The target is a Clostridia ferrous iron transporter FeoA-like domain-containing protein: MTLKQGKNNQTYQVLSIKTEQKLERRLEALGLTQGTHITILNNDKKGSLTAKFRGTRFALGKRIADHIEVKEVPCS

The starting binder is a nanobody (VHH): QLQLVESGGGLVQAGGSLRLSCTASGSGYNMGWFRQGPGKEREFVAVIDWSGTGSYYVDSVKGRFTISRDNAKNTLYLQMNSLKSEDTAVYYCAAIDLLDDGYIYWGKGTRVTVSS

Backbone model:
Amino acid sequence: MTLKQGKNNQTYQVLSIKTEQKLERRLEALGLTQGTHITILNNDKKGSLTAKFRGTRFALGKRIADHIEVKEVPCS
Amino acid sequence: QLQLVESGGGLVQAGGSLRLSCTASGSGYNMGWFRQGPGKEREFVAVIDWSGTGSYYVDSVKGRFTISRDNAKNTLYLQMNSLKSEDTAVYYCAAIDLLDDGYIYWGKGTRVTVSS
């Protein structure tokens, strides 16, 4: 599934980032890579989403979020 | 066209403190500090979200550096305490925009030299 398909207050683990290489490297510099746990705080179906990873919130555009493959992580 | 201007760099003895500032021409960005030591690639130091409530640090500076921001002044700060020679680098202010194509705006950098 893609990150853009995720639900509010759910945590996902990044499987791959299928963006262009330049953008992938920028995301890696911010700590968003394969294996990163990312929690969706707000997801506007037609717009951007707000997500938290490594303790910091980021606003991610739809185009970027559509190209991040994730899997669900069980909530405890 | 976002402009970032760093200041506060200089020469300081090991164990000393410095405070870096970065004034931005726009608002609403996550902001951060990166640094580039001699002969090394630019590395992440710290990031703070747009509201100032969440932050994250690389492990090597955790407990010594504090990132903060004053949104009324569009200014980002980095308080650096207990400085070590390995902290010697050019420090870059960054503004992060991941809404469209994903972009990081960079300042010109301010040099920090830690002498032993």

The site combines a hydrophobic patch (target Leu27, Leu30, Phe58 and Leu60), exposed strand backbone and several basic residues, including Arg26, Arg54 and Arg57. Numbering runs sequentially along each chain, not by an antibody scheme. All structures and mutation effects here are computed predictions, not measurements. Each mutant is built on the best design so far, called the template.

## Y103T

Binder Tyr103 rests against target Arg26. The Y103T mutant is predicted to outperform the starting design and becomes the template. Thr103 only grazes Arg26, and binder Leu98 loses its packing against target Leu30. These contacts do not explain the gain.

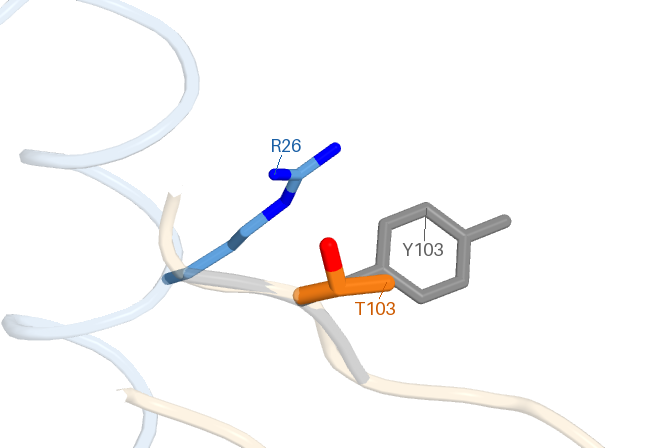
Y103T beside target Arg26, with the old side chain gray, the new one orange and the target blue. Each close-up shows one of several predicted models, with close polar atoms joined by dashes; only those that persist from model to model count as bonds in the text.

## D49M/S51N/T103A

Binder Asp49 forms a salt bridge with target Arg57, Ser51 hydrogen-bonds to it, and Thr103 grazes target Arg26. Predicted target engagement falls sharply, so the template stays. The mutant cannot be placed reliably. Losing the charge partner of Arg57 is a plausible cause, though no mutation is isolated.

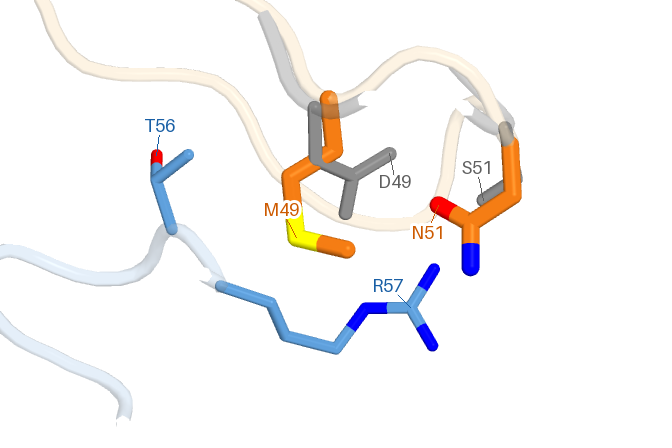
D49M/S51N overlaid on the template's pose, with target Thr56 and Arg57.

## L98F/L99T/D101T

Binder Leu98 contacts target Leu27 and Leu60 and shares a backbone hydrogen bond with Gly61. Binder Leu99 lies against target Ala59, and Asp101 pairs with target Arg63. The set is predicted to benefit binding and is carried forward.

Phe98 keeps the leucine's contacts and adds target Leu23, Arg26 and Leu30. Thr99 adds target Ser48, while Thr101 gives up the salt bridge. Fuller coverage of the hydrophobic patch may outweigh that loss.

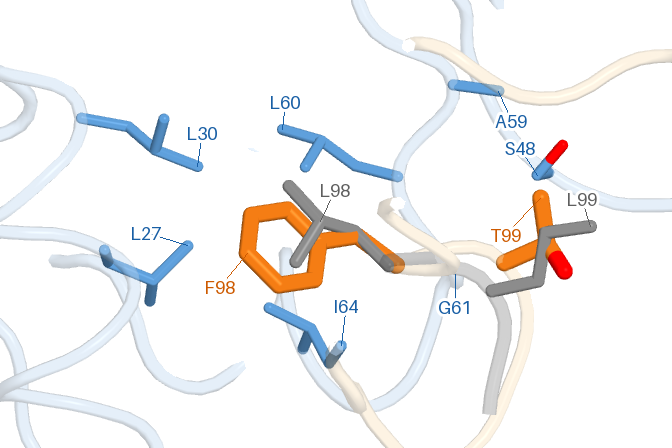
L98F/L99T with target Leu27, Leu30, Ser48, Ala59 and Leu60.

## S51K/Y56W/D100H

Binder Ser51 hydrogen-bonds to target Arg57, and Asp100 skims target Gly61 and Ile64. Binder Tyr56 contacts target Leu30, Arg54, Thr56 and Phe58, hydrogen-bonding to the Leu30 backbone. The mutations greatly weaken predicted affinity and are dropped.

Lys51 puts a positive charge beside Arg57, Trp56 loses the hydrogen bond and the Thr56 and Phe58 contacts, and His100 stays peripheral. Repulsion and a poorer aromatic fit could both contribute.

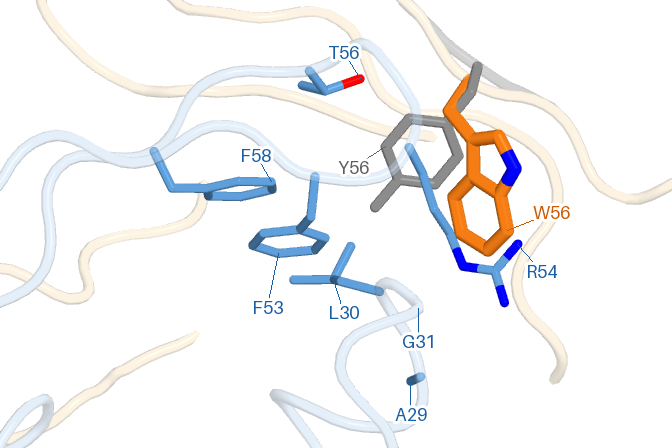
Y56W with target Leu30, Gly31, Arg54, Thr56 and Phe58.

## F98L/T99L

Binder Phe98 spans the target's leucines and Arg26, while Thr99 meets target Ser48 and Ala59. Restoring both leucines is expected to be strongly detrimental, and the template stands. Leu98 loses target Leu23, Arg26 and Leu30, and Leu99 loses Ser48. This suggests that D101T alone does not account for the earlier gain.

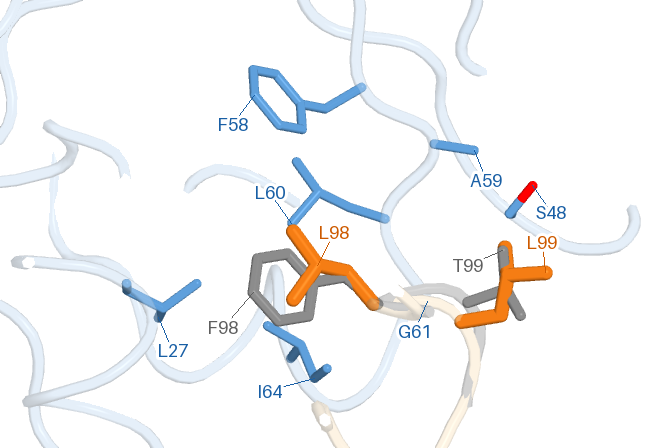
F98L/T99L with target Leu27, Ser48, Ala59 and Leu60.

## D100N

Binder Asp100 lightly touches target Gly61 and Ile64. The mutant is predicted to roughly match the template and is not adopted. Asn100 still skims Ile64, so the charge at this edge position seems to matter little.

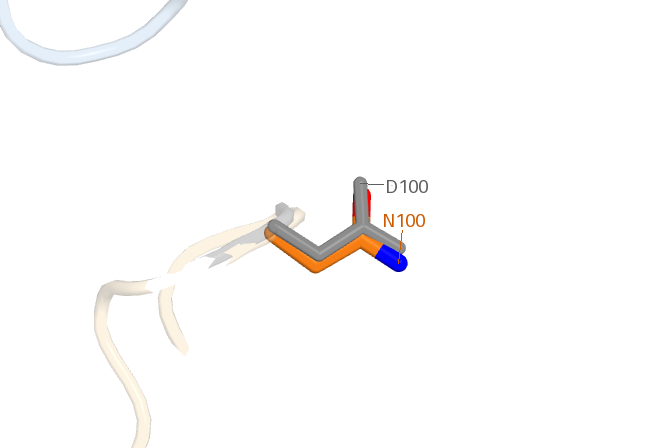
D100N, with no target residue near enough to draw.

## T101G/G102L

Binder Thr101 grazes target Leu23 and Ile64, and the Gly102 backbone hydrogen-bonds to target Arg26. Modelled engagement is greatly reduced, so neither mutation is kept.

Leu102 retains the bond and packs against target Leu23, Arg26 and Leu27, but binder Phe98 loses Arg26. The leucine may compete with the ring for space, or moving the glycine may alter the loop's preferred shape.

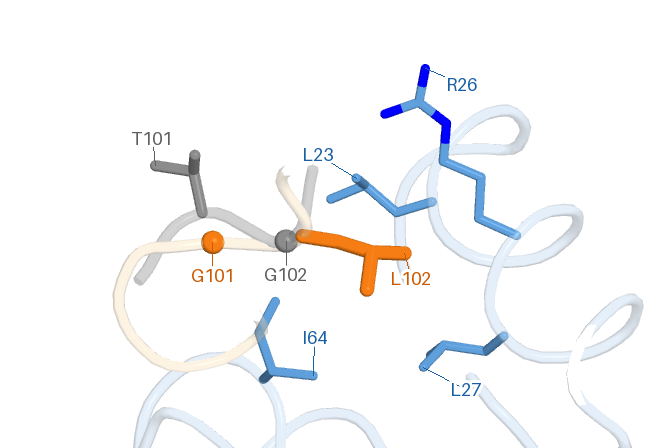
T101G/G102L with target Leu23, Arg26, Leu27 and Ile64.

## N30I

Binder Asn30 hydrogen-bonds to the backbone of target Arg57 and lies against Phe58. N30I is predicted to be very harmful to binding and is discarded. No dependable pose emerges. Isoleucine's side chain cannot hydrogen-bond, so a polar anchor to the target strand is probably lost.

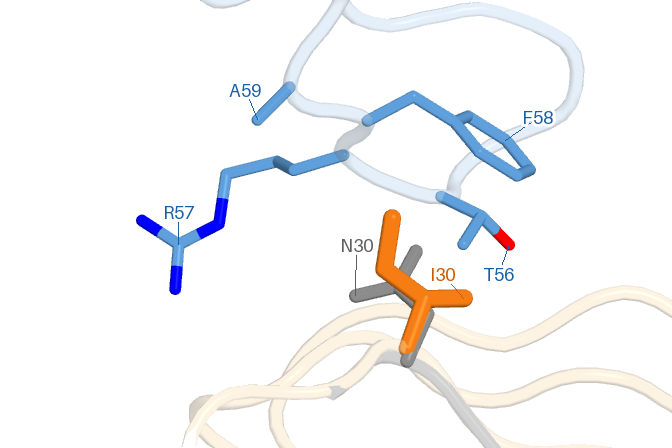
N30I with target Thr56, Arg57, Phe58 and Ala59.

## N30M/Y56T/F98W

Binder Asn30 and Tyr56 bond to the target backbone at Arg57 and Leu30 respectively, and Phe98 covers the hydrophobic patch. Predicted affinity weakens sharply, leaving the template unchanged. The pose is too uncertain to read contacts from. The result fits a need for Asn30, but either other mutation could contribute.

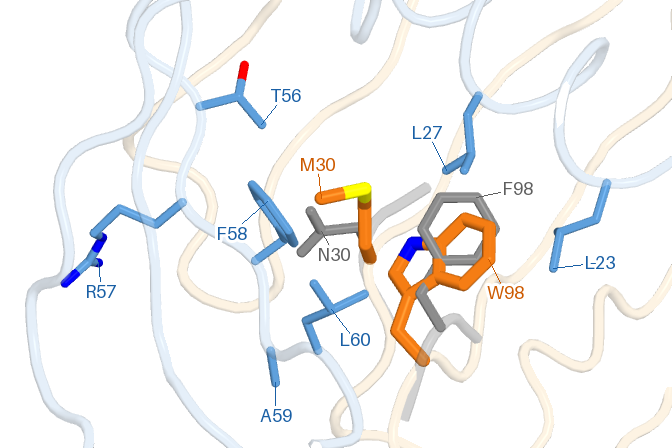
N30M/F98W with target Leu23, Leu27, Arg57, Phe58 and Leu60.

## T53Q/F98I/T101M

Binder Thr53 hydrogen-bonds to target Arg57, Phe98 fills the patch, and Thr101 brushes target Leu23 and Ile64. The set is expected to be highly detrimental and is not kept.

Gln53 loses the hydrogen bond, and Met101 adds no packing. Ile98 contacts target Phe58 and Leu60 but no longer reaches the helix from Leu23 to Leu30. Either loss could matter.

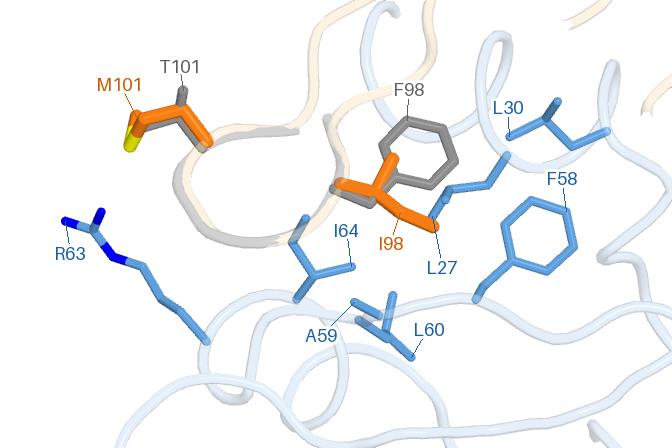
F98I/T101M with target Leu27, Leu30, Phe58, Leu60 and Ile64.

## S51D/G54D

Binder Ser51 hydrogen-bonds to target Arg57, while Gly54 only skims target Gly55 and Thr56. The mutant is predicted to outperform the template and replaces it.

Asp51 forms a salt bridge with Arg57. Asp54 forms another with target Lys52 and packs against Thr56. Matching this basic surface with carboxylates probably helps, although their separate contributions are unknown.

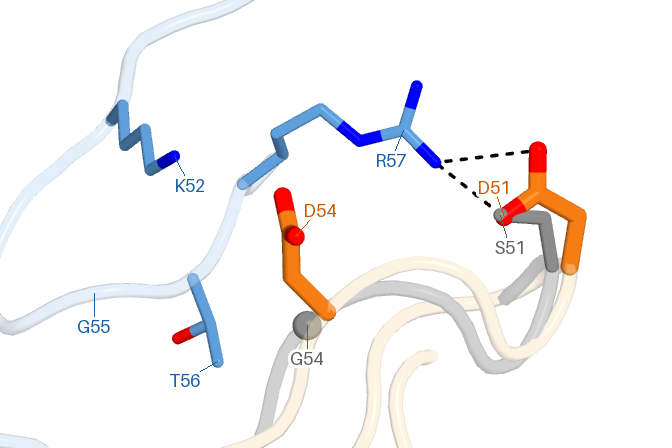
S51D/G54D with target Lys52, Gly55, Thr56 and Arg57.

## S55T/F98L/T99V

Binder Phe98 now contacts target Arg26, Leu27, Leu30, Phe58 and Leu60. Binder Ser55 grazes target Gly55 and Thr56, and Thr99 meets target Ala59. Computed engagement is much reduced, and the template stays. Thr55 and Val99 keep their predecessors' contacts, whereas Leu98 loses Arg26, making the missing ring the likeliest cause.

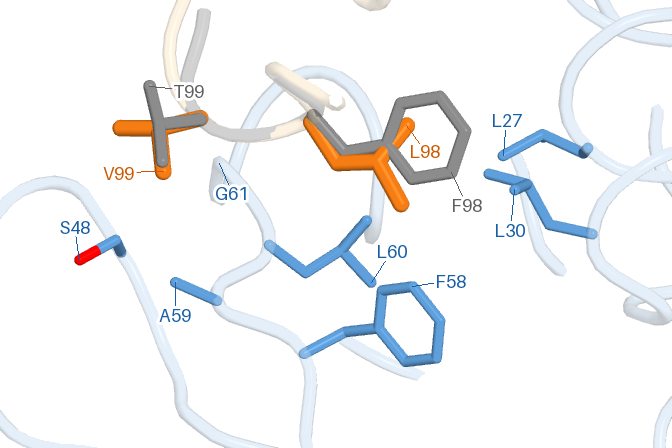
F98L/T99V with target Leu27, Leu30, Phe58, Ala59 and Leu60.

## D54S/F98L

Binder Asp54 pairs with target Lys52, and Phe98 stretches across the patch to target Arg26. The pair of mutations is predicted to harm binding and is dropped. Ser54 makes no salt bridge, and Leu98 loses target Arg26 and Phe58. Both charge pairing and packing probably suffer.

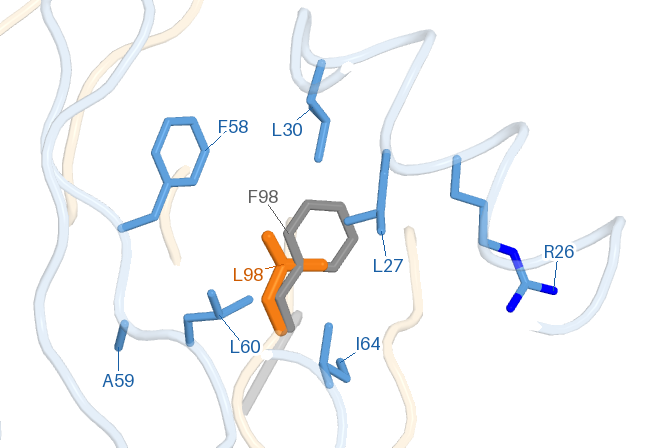
F98L with target Arg26, Leu27, Leu30, Phe58 and Leu60.

## D54S/F98L/T101D

This mutant repeats the previous pair and also changes binder Thr101, which brushes target Leu23 and Ile64. Predicted affinity falls far below that of the template, which is retained.

Ser54 again lacks the salt bridge, and Leu98 misses target Arg26. Asp101 only grazes target Arg63, without restoring the original ion pair. The drop exceeds that of D54S/F98L, perhaps because an unpaired carboxylate sits beside hydrophobic residues.

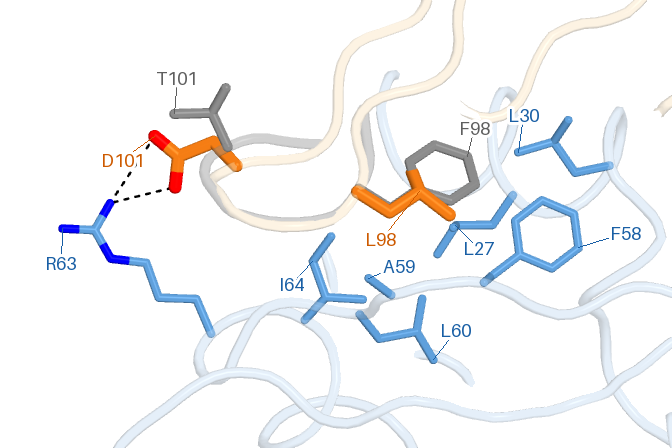
F98L/T101D with target Leu27, Leu30, Phe58, Arg63 and Ile64.

## W50S/F98L/T99V

Binder Trp50 lies against target Arg57 and Phe58, Phe98 covers the patch, and Thr99 meets target Ala59. The set is expected to be very detrimental and is discarded. Ser50 makes no lasting contact, Leu98 loses target Arg26, and Val99 keeps Ala59. Removing two aromatic side chains probably costs too much packing.

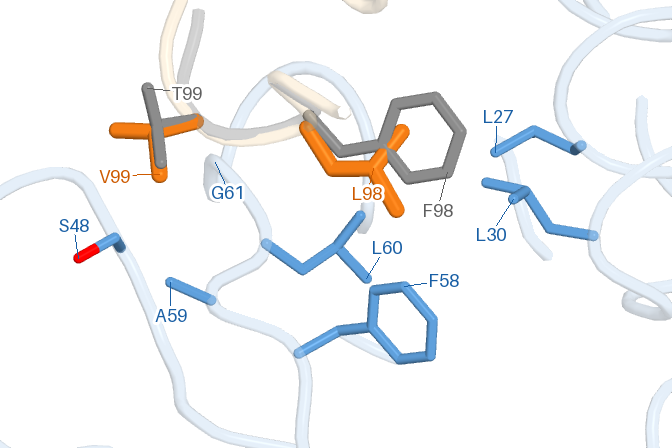
F98L/T99V with target Leu27, Leu30, Ser48, Phe58 and Ala59.

## S55R/F98L/T103Y

Binder Ser55 skims target Gly55 and Thr56. Binder Phe98 packs against the patch and target Arg26, which Thr103 only grazes. The mutant is predicted to underperform the template by a wide margin and is not kept.

Arg55 stays peripheral, and Tyr103 regains Arg26 packing as Leu98 loses it. Both reversions undo parts of earlier gains, and extra positive charge may suit this basic site poorly.

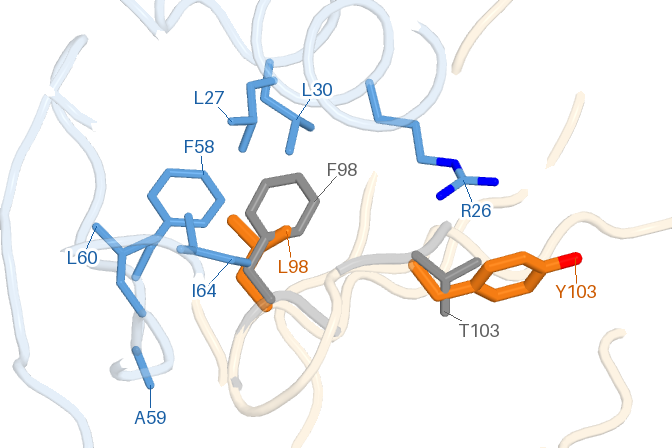
F98L/T103Y with target Arg26, Leu27, Leu30, Phe58 and Leu60.

## The final design

The best design carries S51D/G54D/L98F/L99T/D101T/Y103T. It has a confidently modelled interface and is predicted to bind far better than the start.

Its sequence is: QLQLVESGGGLVQAGGSLRLSCTASGSGYNMGWFRQGPGKEREFVAVIDWDGTDSYYVDSVKGRFTISRDNAKNTLYLQMNSLKSEDTAVYYCAAIDFTDTGTIYWGKGTRVTVSS

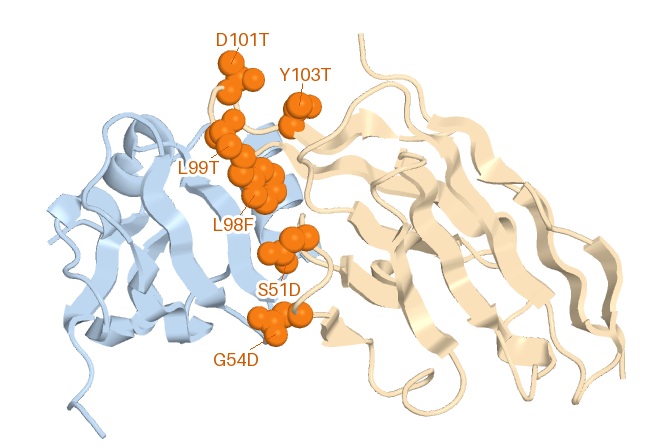
The final complex, with the target pale blue, the binder pale orange and the mutated side chains as orange spheres.

## What this target wants

The predictions favor phenylalanine at binder position 98, covering the hydrophobic patch and reaching target Arg26 while its backbone bonds to Gly61. Every mutant replacing it with leucine, isoleucine or tryptophan fares worse, though each carries other mutations too.

Along the target strands, they favor binder Asn30 as a backbone hydrogen-bond partner and Trp50 for packing. They also favor an acidic cluster, with binder Asp49 and Asp51 facing target Arg57, and binder Asp54 facing target Lys52.

Around binder Phe98, the favored residues are small: threonine at 99, 101 and 103, and glycine at 102. Position 100 accepts aspartate or asparagine. The predictions argue against a hydrophobic residue at 30, positive charge near target Arg57, and bulk at 102 or 103, even where it adds contacts.